# Editing a nanobody against a bacterial DUF4160 protein

The target was a bacterial DUF4160 domain-containing protein: MPTFLQVGPYSFIFFSSDQREPAHIHVKRDRKLAKYWLDPITLEKNRGFKEHELNQIAKLITEHQPAILSAWHDYFDP

The starting nanobody, numbered sequentially along its chain, was: QVQLQESGGGLVQAGGSLRLTCALSERISSFESMGWFRQPPGKEREFVASLLEFNGRTHYTDSVKGRFTISRDNAENTLYLQMNSLKTEDTAVYYCAASSLIVPTGPEYYKYWGQGTQVTVSS

Backbone model:
């Protein structure tokens, strides 16, 4: 599971997943993990992040959305 | 205590327009997401439109794109939904909602809800 993007303490990662799912990305910091859909960007699942952290993450995903979406499609639709 | 109150619903013929209003008891800018949801007869509550504080972006469900517009007035502390070209399938109870999270379409993360206003579109 390669890290696609590292911004400060946050690692943005694609997991091996069911290709039938909509485009999404995971974000990890220490033992915390969240899952975000990408179109539109919205929180699906949160394990351990506080609200201010989730909003910070959502802003980062928004800033990098075109690159993340492109990487998703390259990774899961070669 | 955060309170949201919808108004502006009613009966309108297909092709008509309505503007829904949501009055908030807190500053509208203190929420990260504001949205409109609806519950059609016999169906579950579904997303209609949302507006994000941090970048001003709006999101719409596909069936209302080009017909509905979400907006706000910070001075009046009010969220709006302008509904044009109404169809019978737009008949529902409409709810405004707010969240401290950036969650454009996820109703489970909207903590604050109004009581709803009925919109009925007749053919």
């Amino acid at each position: 599971m390669p890290t696609f993007l590292q911004v400060g303490p946050y690692s943005f990662i694609f997991f091996s997943s069911d290709q039938r799912e909509p485009a999404h990305i995971h974000v990890k910091r220490d033992r915390k993990l969240a899952k975000y859909w990408l179109d539109p960007i919205t929180l699906e699942k949160n394990r351990g992040f506080k609200e201010h952290e989730l909003n910070q993450i959502a802003k980062l995903i928004t800033e990098h959305q075109p690159a993340i979406l492109s990487a998703w499609h390259d990774y899961f639709d070669p | 205590q955060v309170q949201l109150q919808e108004s502006g619903g009613g009966l309108v013929q297909a092709g008509g327009s309505l503007r829904l209003t949501c009055a908030l008891s807190e500053r509208i800018s203190s929420f990260e997401s504001m949205g409109w949801f609806r519950q059609p007869p016999g169906k579950e509550r579904e997303f209609v439109a949302s507006l994000l504080e941090f970048n001003g972006r709006t999101h719409y469900t596909d069936s209302v794109k080009g017909r509905f517009t979400i907006s706000r007035d910070n001075a009046e502390n009010t969220l709006y939904l302008q509904m044009n070209s109404l169809k019978t399938e737009d008949t529902a109870v409409y709810y405004c909602a707010a969240s401290s999270l950036i969650v454009p379409t996820g109703p489970e993360y909207y903590k604050y809800w109004g009581q709803g206003t009925q919109v009925t579109v007749s053919s």

Every structure and every effect on binding here was a computer's prediction, and none was measured.

## CDR3 along the target's strand and helix

Let's begin with Ser100His+Val103Tyr. In the starting binder, our template, Ser100 hydrogen-bonded to target Glu51 and Asn55, while Val103 grazed target Thr42 and Leu43. The predicted binding outcome, against that template, was a loss. Tyr103 gained contacts, including hydrogen bonds with target Leu43 and Thr62, but His100 lost the Glu51 bond, and binder Pro104 came away from target Pro40, Ile41 and Thr42. Those losses probably outweighed the gains.

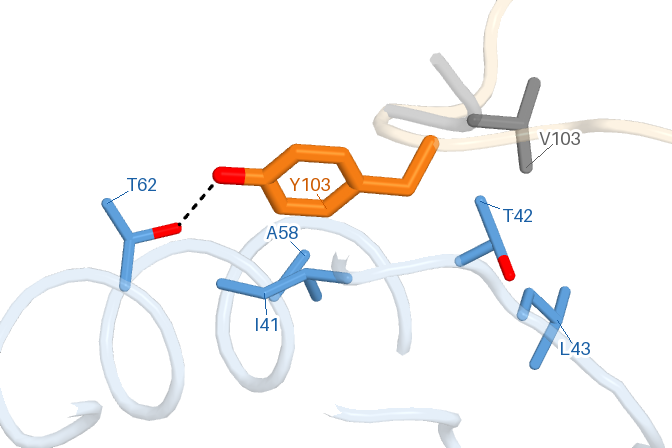
Val103Tyr is shown with the old side chain gray, the new one orange, and target Ile41, Thr42, Leu43, Ala58 and Thr62 blue. Throughout, dashed lines are the polar contacts of just the one model drawn; the text goes by what most predictions agree on, which may be fewer bonds.

Next came Leu101His+Tyr109Thr. Binder Leu101 rested against target Glu51 and Leu54, while Tyr109 lay on target Leu43 and hydrogen-bonded to the backbone of Glu44. Scoring this mutant suggested much poorer binding. No reliable complex emerged, perhaps because both edits traded hydrophobic packing surface for more polar or smaller groups.

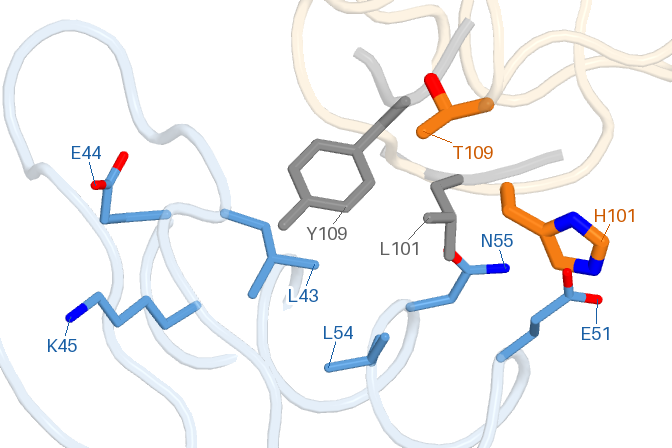
Leu101His+Tyr109Thr is shown with target Leu43, Glu44, Glu51 and Leu54.

## The flanking loops and the target's helix

Now take Phe54Leu+Gly106Phe. Binder Phe54, in CDR2, leaned on Lys59 and Thr62 of the target's helix, and Gly106, in CDR3, had no regular partner. The forecast on the target: probable severe impairment. The mutant could not be placed with confidence. Leucine may have lacked a useful flat face, or phenylalanine may have crowded CDR3.

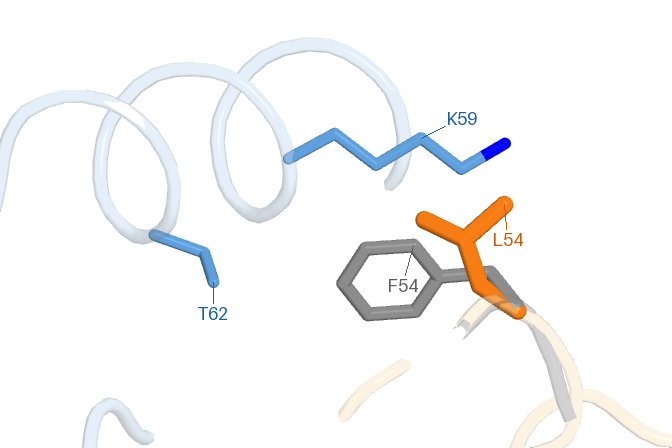
Phe54Leu is overlaid on the template's pose beside target Lys59 and Thr62.

Phe54Trp+Ile102Lys+Tyr109Val changed that same ring, the tyrosine on target Leu43, and binder Ile102, which nestled against target Asn55, Ala58 and Lys59. Honestly, in the prediction this mutant looked like a long step backward. Its binding position was uncertain. Lys102 would have brought positive charge near target Lys59, and valine lacks tyrosine's reach and hydroxyl, so either could have hurt.

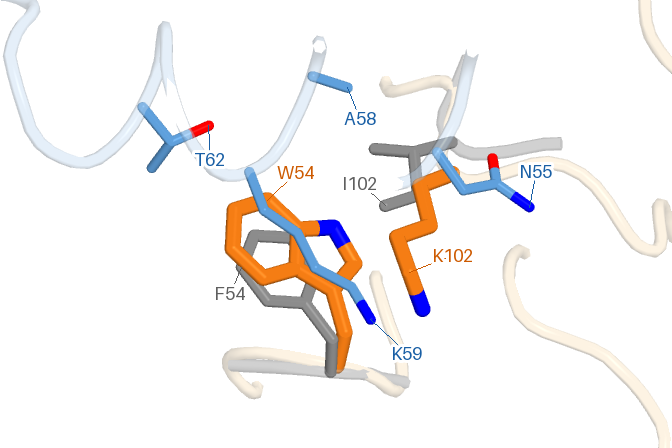
Ile102Lys and Phe54Trp are overlaid on the template's pose beside target Asn55, Ala58, Lys59 and Thr62.

Arg57Tyr+Ile102Lys paired the same replacement of the helix-facing isoleucine with an edit at binder Arg57, which only brushed target Thr62. The modelled interaction suffered badly, leaving no trustworthy contacts to read. With lysine at 102 common to both mutants, suspicion fell on a charge in that snug spot, though it was never tested alone.

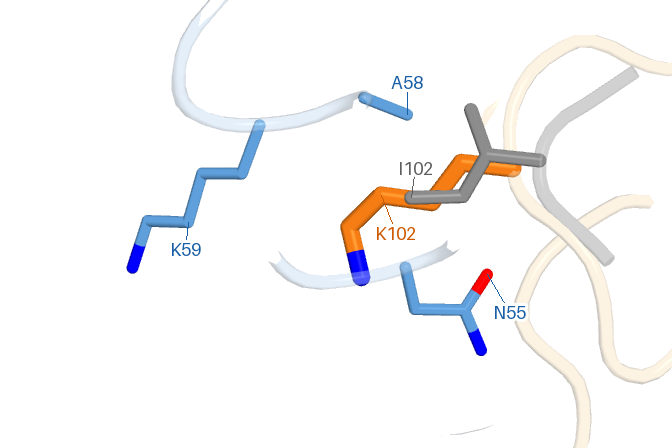
Ile102Lys is shown with target Asn55, Ala58 and Lys59.

What about Phe54Met+Val103Pro? The binder's phenylalanine covered target Lys59 and Thr62, and its valine skimmed target Thr42 and Leu43. Relative to the template, the computed outcome was a heavy loss. No convincing arrangement appeared. Proline may have bent the CDR3 backbone, or flexible methionine may have been a poor substitute for a ring.

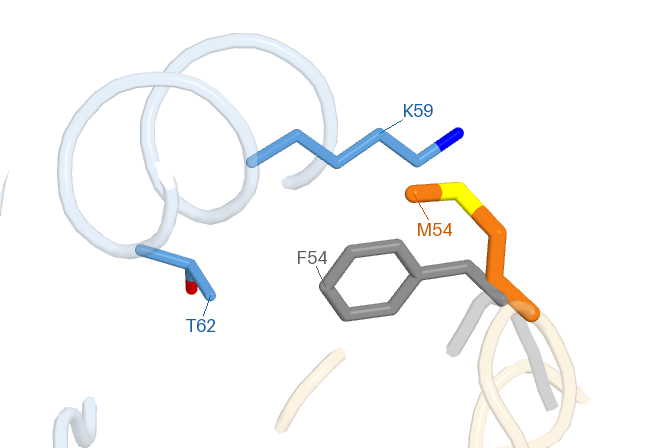
Phe54Met is overlaid on the template's pose beside target Lys59 and Thr62.

Glu32Tyr+Tyr109Gln altered a CDR1 glutamate at the fringe of target Asn55 and the tyrosine holding target Leu43 and Glu44. The calculation suggested far weaker binding, with no dependable placement. Glutamine can hydrogen-bond but has no ring to lay on leucine, a possible weakness shared with the threonine and valine tried there.

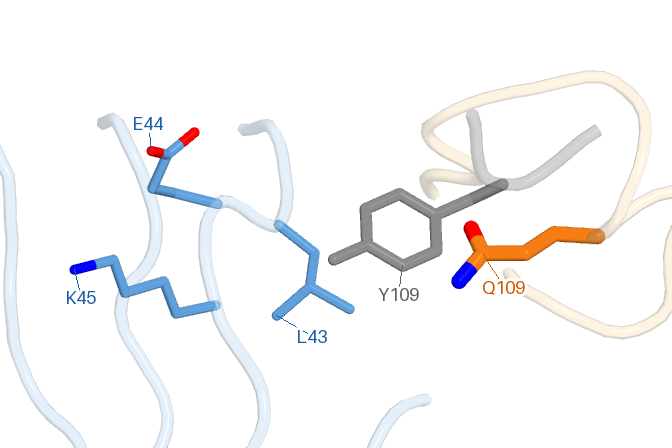
Tyr109Gln is shown with target Leu43, Glu44 and Lys45.

Still on the starting template, Phe54Trp+Arg57Gln changed the ring over target Lys59 and Thr62 and the arginine brushing Thr62. The prediction on the target: probable improvement. Trp54 kept the same partners, while Gln57 made no lasting contact. A broader ring may have covered the lysine's hydrocarbon stem better, or removing arginine may have eased repulsion from that lysine. Both edits entered the template.

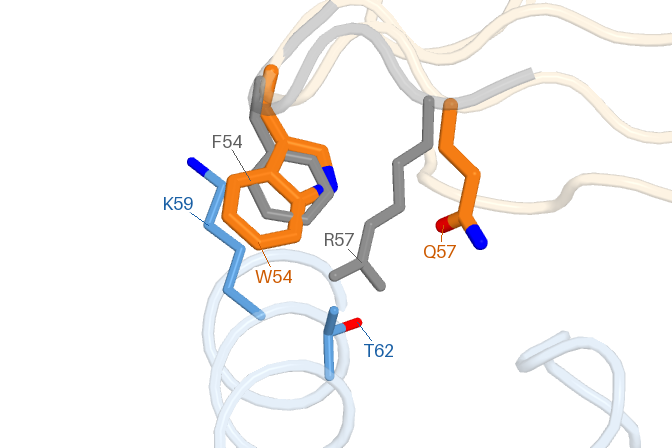
Phe54Trp+Arg57Gln is shown with target Lys59 and Thr62.

## The CDR3 residues facing the helix

Asn55Gln+Leu101Ala edited the binder's own Asn55, which lightly met target Thr62, and its leucine against target Glu51 and Leu54. Frankly, this mutant looked like a major setback for predicted binding. The complex was left unresolved, plausibly because alanine was too short to fill the leucine's space.

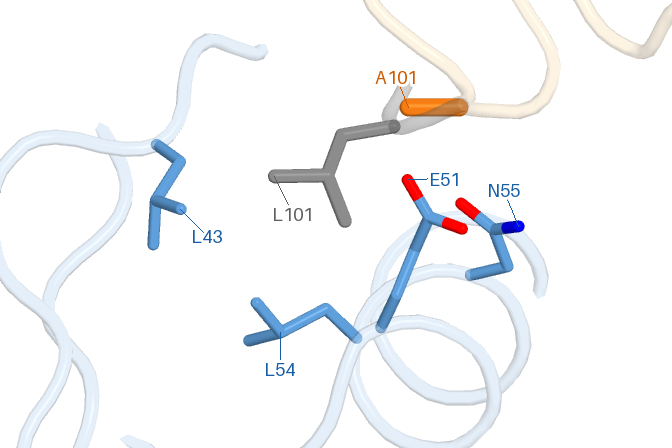
Leu101Ala is shown with target Leu43, Glu51, Leu54 and Asn55.

Leu101Tyr+Glu108Arg enlarged that same leucine and reversed the charge of binder Glu108, which had no consistent contact in this template. The predicted interaction suffered greatly. Yet Tyr101 still met target Glu51 and Leu54, and Arg108 hydrogen-bonded to the backbone of target Glu44. The contacts did not explain this result.

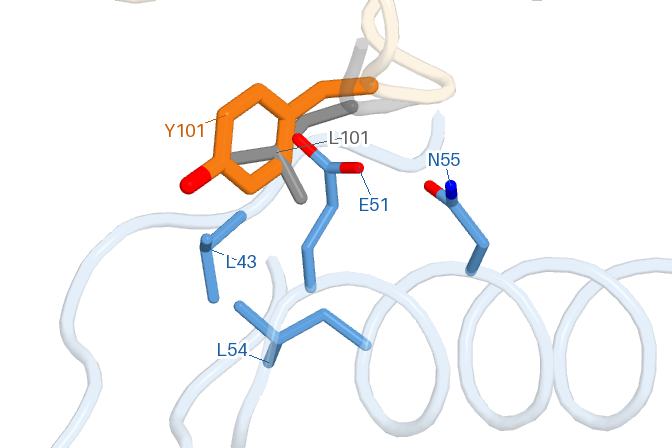
Leu101Tyr is shown with target Leu43, Glu51, Leu54 and Asn55.

Then came Ile102Asn+Pro104Ile. Binder Ile102 sat against target Asn55, Ala58 and Lys59, and Pro104 against target Ile41 and Thr42. The expected binding outcome, next to the template, was a large loss. No clear docking position was found. Like lysine before it, polar asparagine probably suited the surface around target Ala58 poorly, although losing proline could also have loosened the loop.

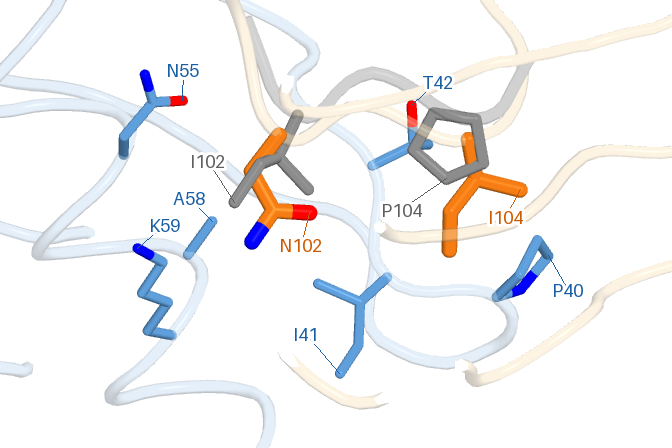
Ile102Asn+Pro104Ile is shown with target Ile41, Thr42, Asn55, Ala58 and Lys59.

## The strand edge and its neighbours

Trp54Phe+Pro104Val restored the original ring over target Lys59 and Thr62 and replaced the proline on target Ile41 and Thr42. Scoring suggested essentially unchanged binding in the model, so the template stayed. Phe54 kept the helix contacts, while Val104 touched target Pro40 and Thr42 and made a backbone hydrogen bond to Thr42. Proline therefore seemed replaceable, though the edits might have offset each other.

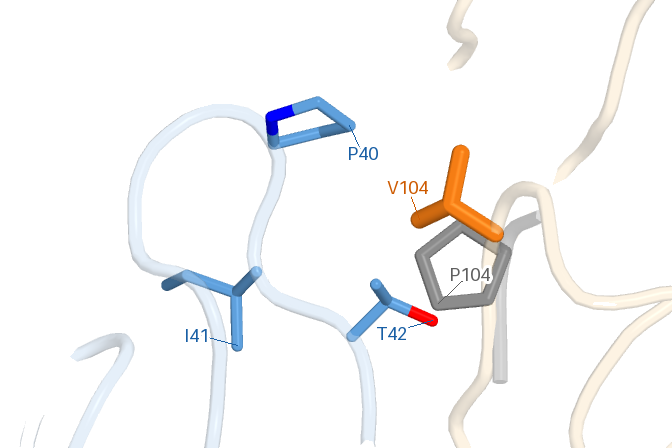
Pro104Val is shown with target Pro40, Ile41 and Thr42.

Consider Val103Gln+Gly106His. In this template, binder Val103 rested on target Leu43, and Gly106 hardly reached target Thr42. The computed verdict: probable improvement. Both new residues hydrogen-bonded to the backbone of Leu43, and His106 also lay against target Thr42 and Glu44. A strand's exposed backbone offers partners for polar groups, which may be why the pair helped. Both edits were carried forward.

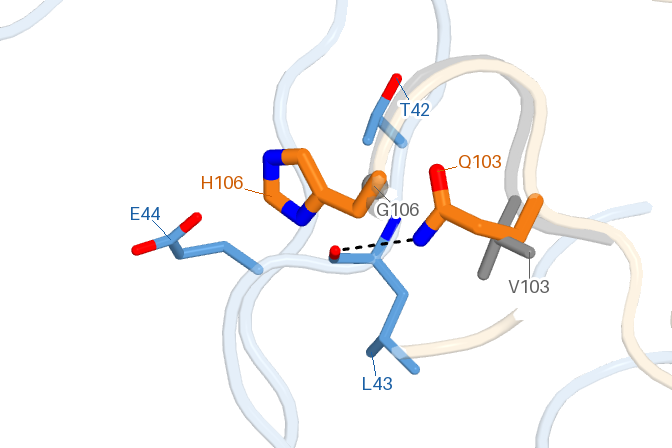
Val103Gln+Gly106His is shown with target Thr42, Leu43 and Glu44.

Leu101Lys+Tyr109Arg put positive charges where the binder's leucine met target Glu51 and Leu54 and its tyrosine met target Leu43. Honestly, as modelled, this mutant looked like a big step backward. It found no credible seat on the target. Despite the nearby target glutamates, charge apparently could not replace hydrophobic packing at one or both positions.

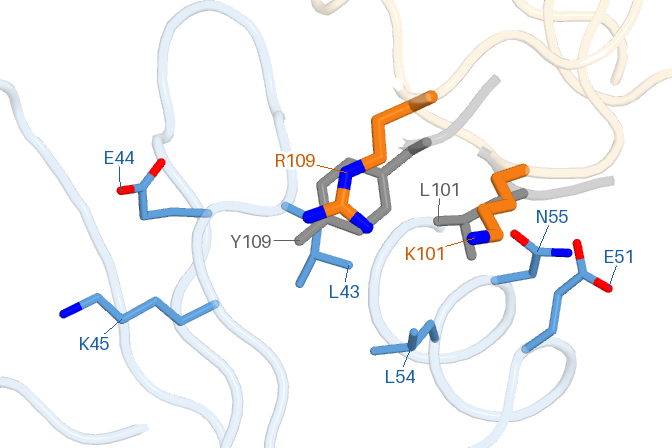
Leu101Lys+Tyr109Arg is shown with target Leu43, Glu44, Glu51 and Leu54.

His59Met+Gln103Ile changed a CDR2 histidine lying on target Pro40 and the glutamine bonded to the backbone of target Leu43. The computed interaction suffered sharply. Met59 still touched Pro40, and Ile103 settled against target Thr42 and Leu43, but the hydrogen bond was gone. Binder Pro104 also lost target Ile41, and binder His106 lost target Thr42. The glutamine may have been steadying the loop, though methionine's part remained unknown.

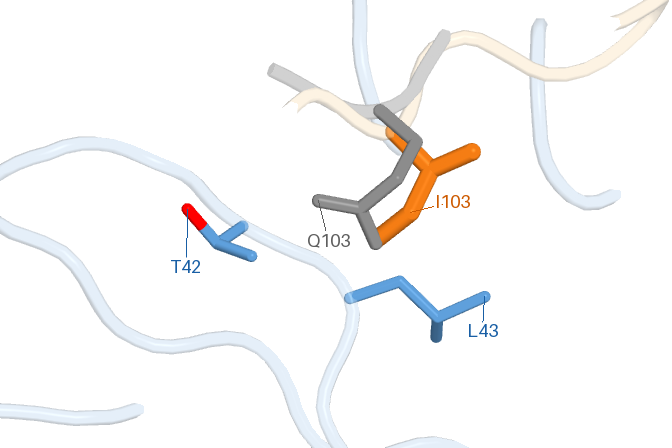
Gln103Ile is shown with target Thr42 and Leu43.

Now take Leu101Ile+Thr105Asn+His106Arg. Binder Leu101 met target Glu51 and Leu54, Thr105 grazed target Pro40 and Thr42, and His106 spanned target Thr42 to Glu44. The predicted binding outcome, compared with the template, was a gain. Ile101 and Asn105 kept their predecessors' contacts, while Arg106 exchanged the histidine's for a salt bridge with target Glu44. Binder Glu32 also settled against target Asn55. The charge pairing plausibly helped, but no edit was isolated, and all three were kept.

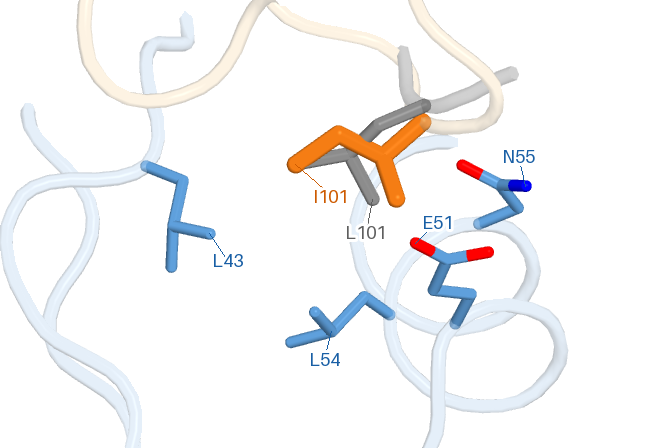
Leu101Ile is shown with target Leu43, Glu51, Leu54 and Asn55.

## The whole interface

That mutant was the best overall, with a confidently modelled interface and far better predicted binding than the start. It carried Phe54Trp+Arg57Gln+Leu101Ile+Val103Gln+Thr105Asn+Gly106Arg.

Its sequence was: QVQLQESGGGLVQAGGSLRLTCALSERISSFESMGWFRQPPGKEREFVASLLEWNGQTHYTDSVKGRFTISRDNAENTLYLQMNSLKTEDTAVYYCAASSIIQPNRPEYYKYWGQGTQVTVSS

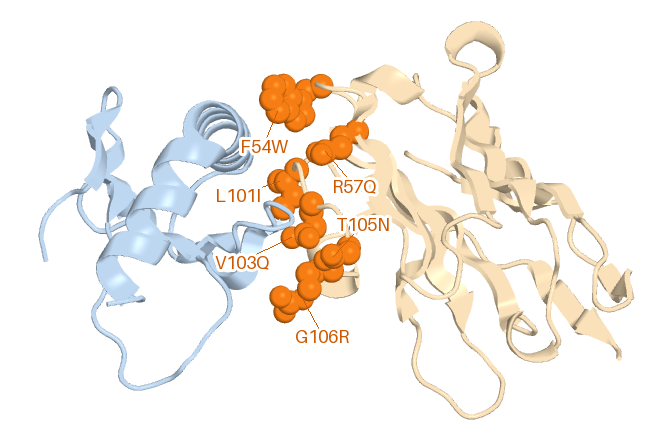
The final complex is shown with the target pale blue, the binder pale orange, and side chains that differ from the start as orange spheres.

So what did this target want? Because edits always came together, each preference is an inference. Against the helix, the predictions favored an aromatic ring at binder position 54, leucine or isoleucine at 101, and isoleucine at 102, with Ser100 bonding to target Glu51.

Along the strand, they favored glutamine at binder 103 reaching the backbone of target Leu43, compact proline or valine at 104, histidine or arginine at 106 beside target Glu44, and tyrosine at 109 over Leu43.

They disfavored mutants that removed the ring at binder 54 or 109, made 101 or 102 polar or charged, greatly changed the size of 101, or disturbed the contacts around 104 without replacing them through that residue.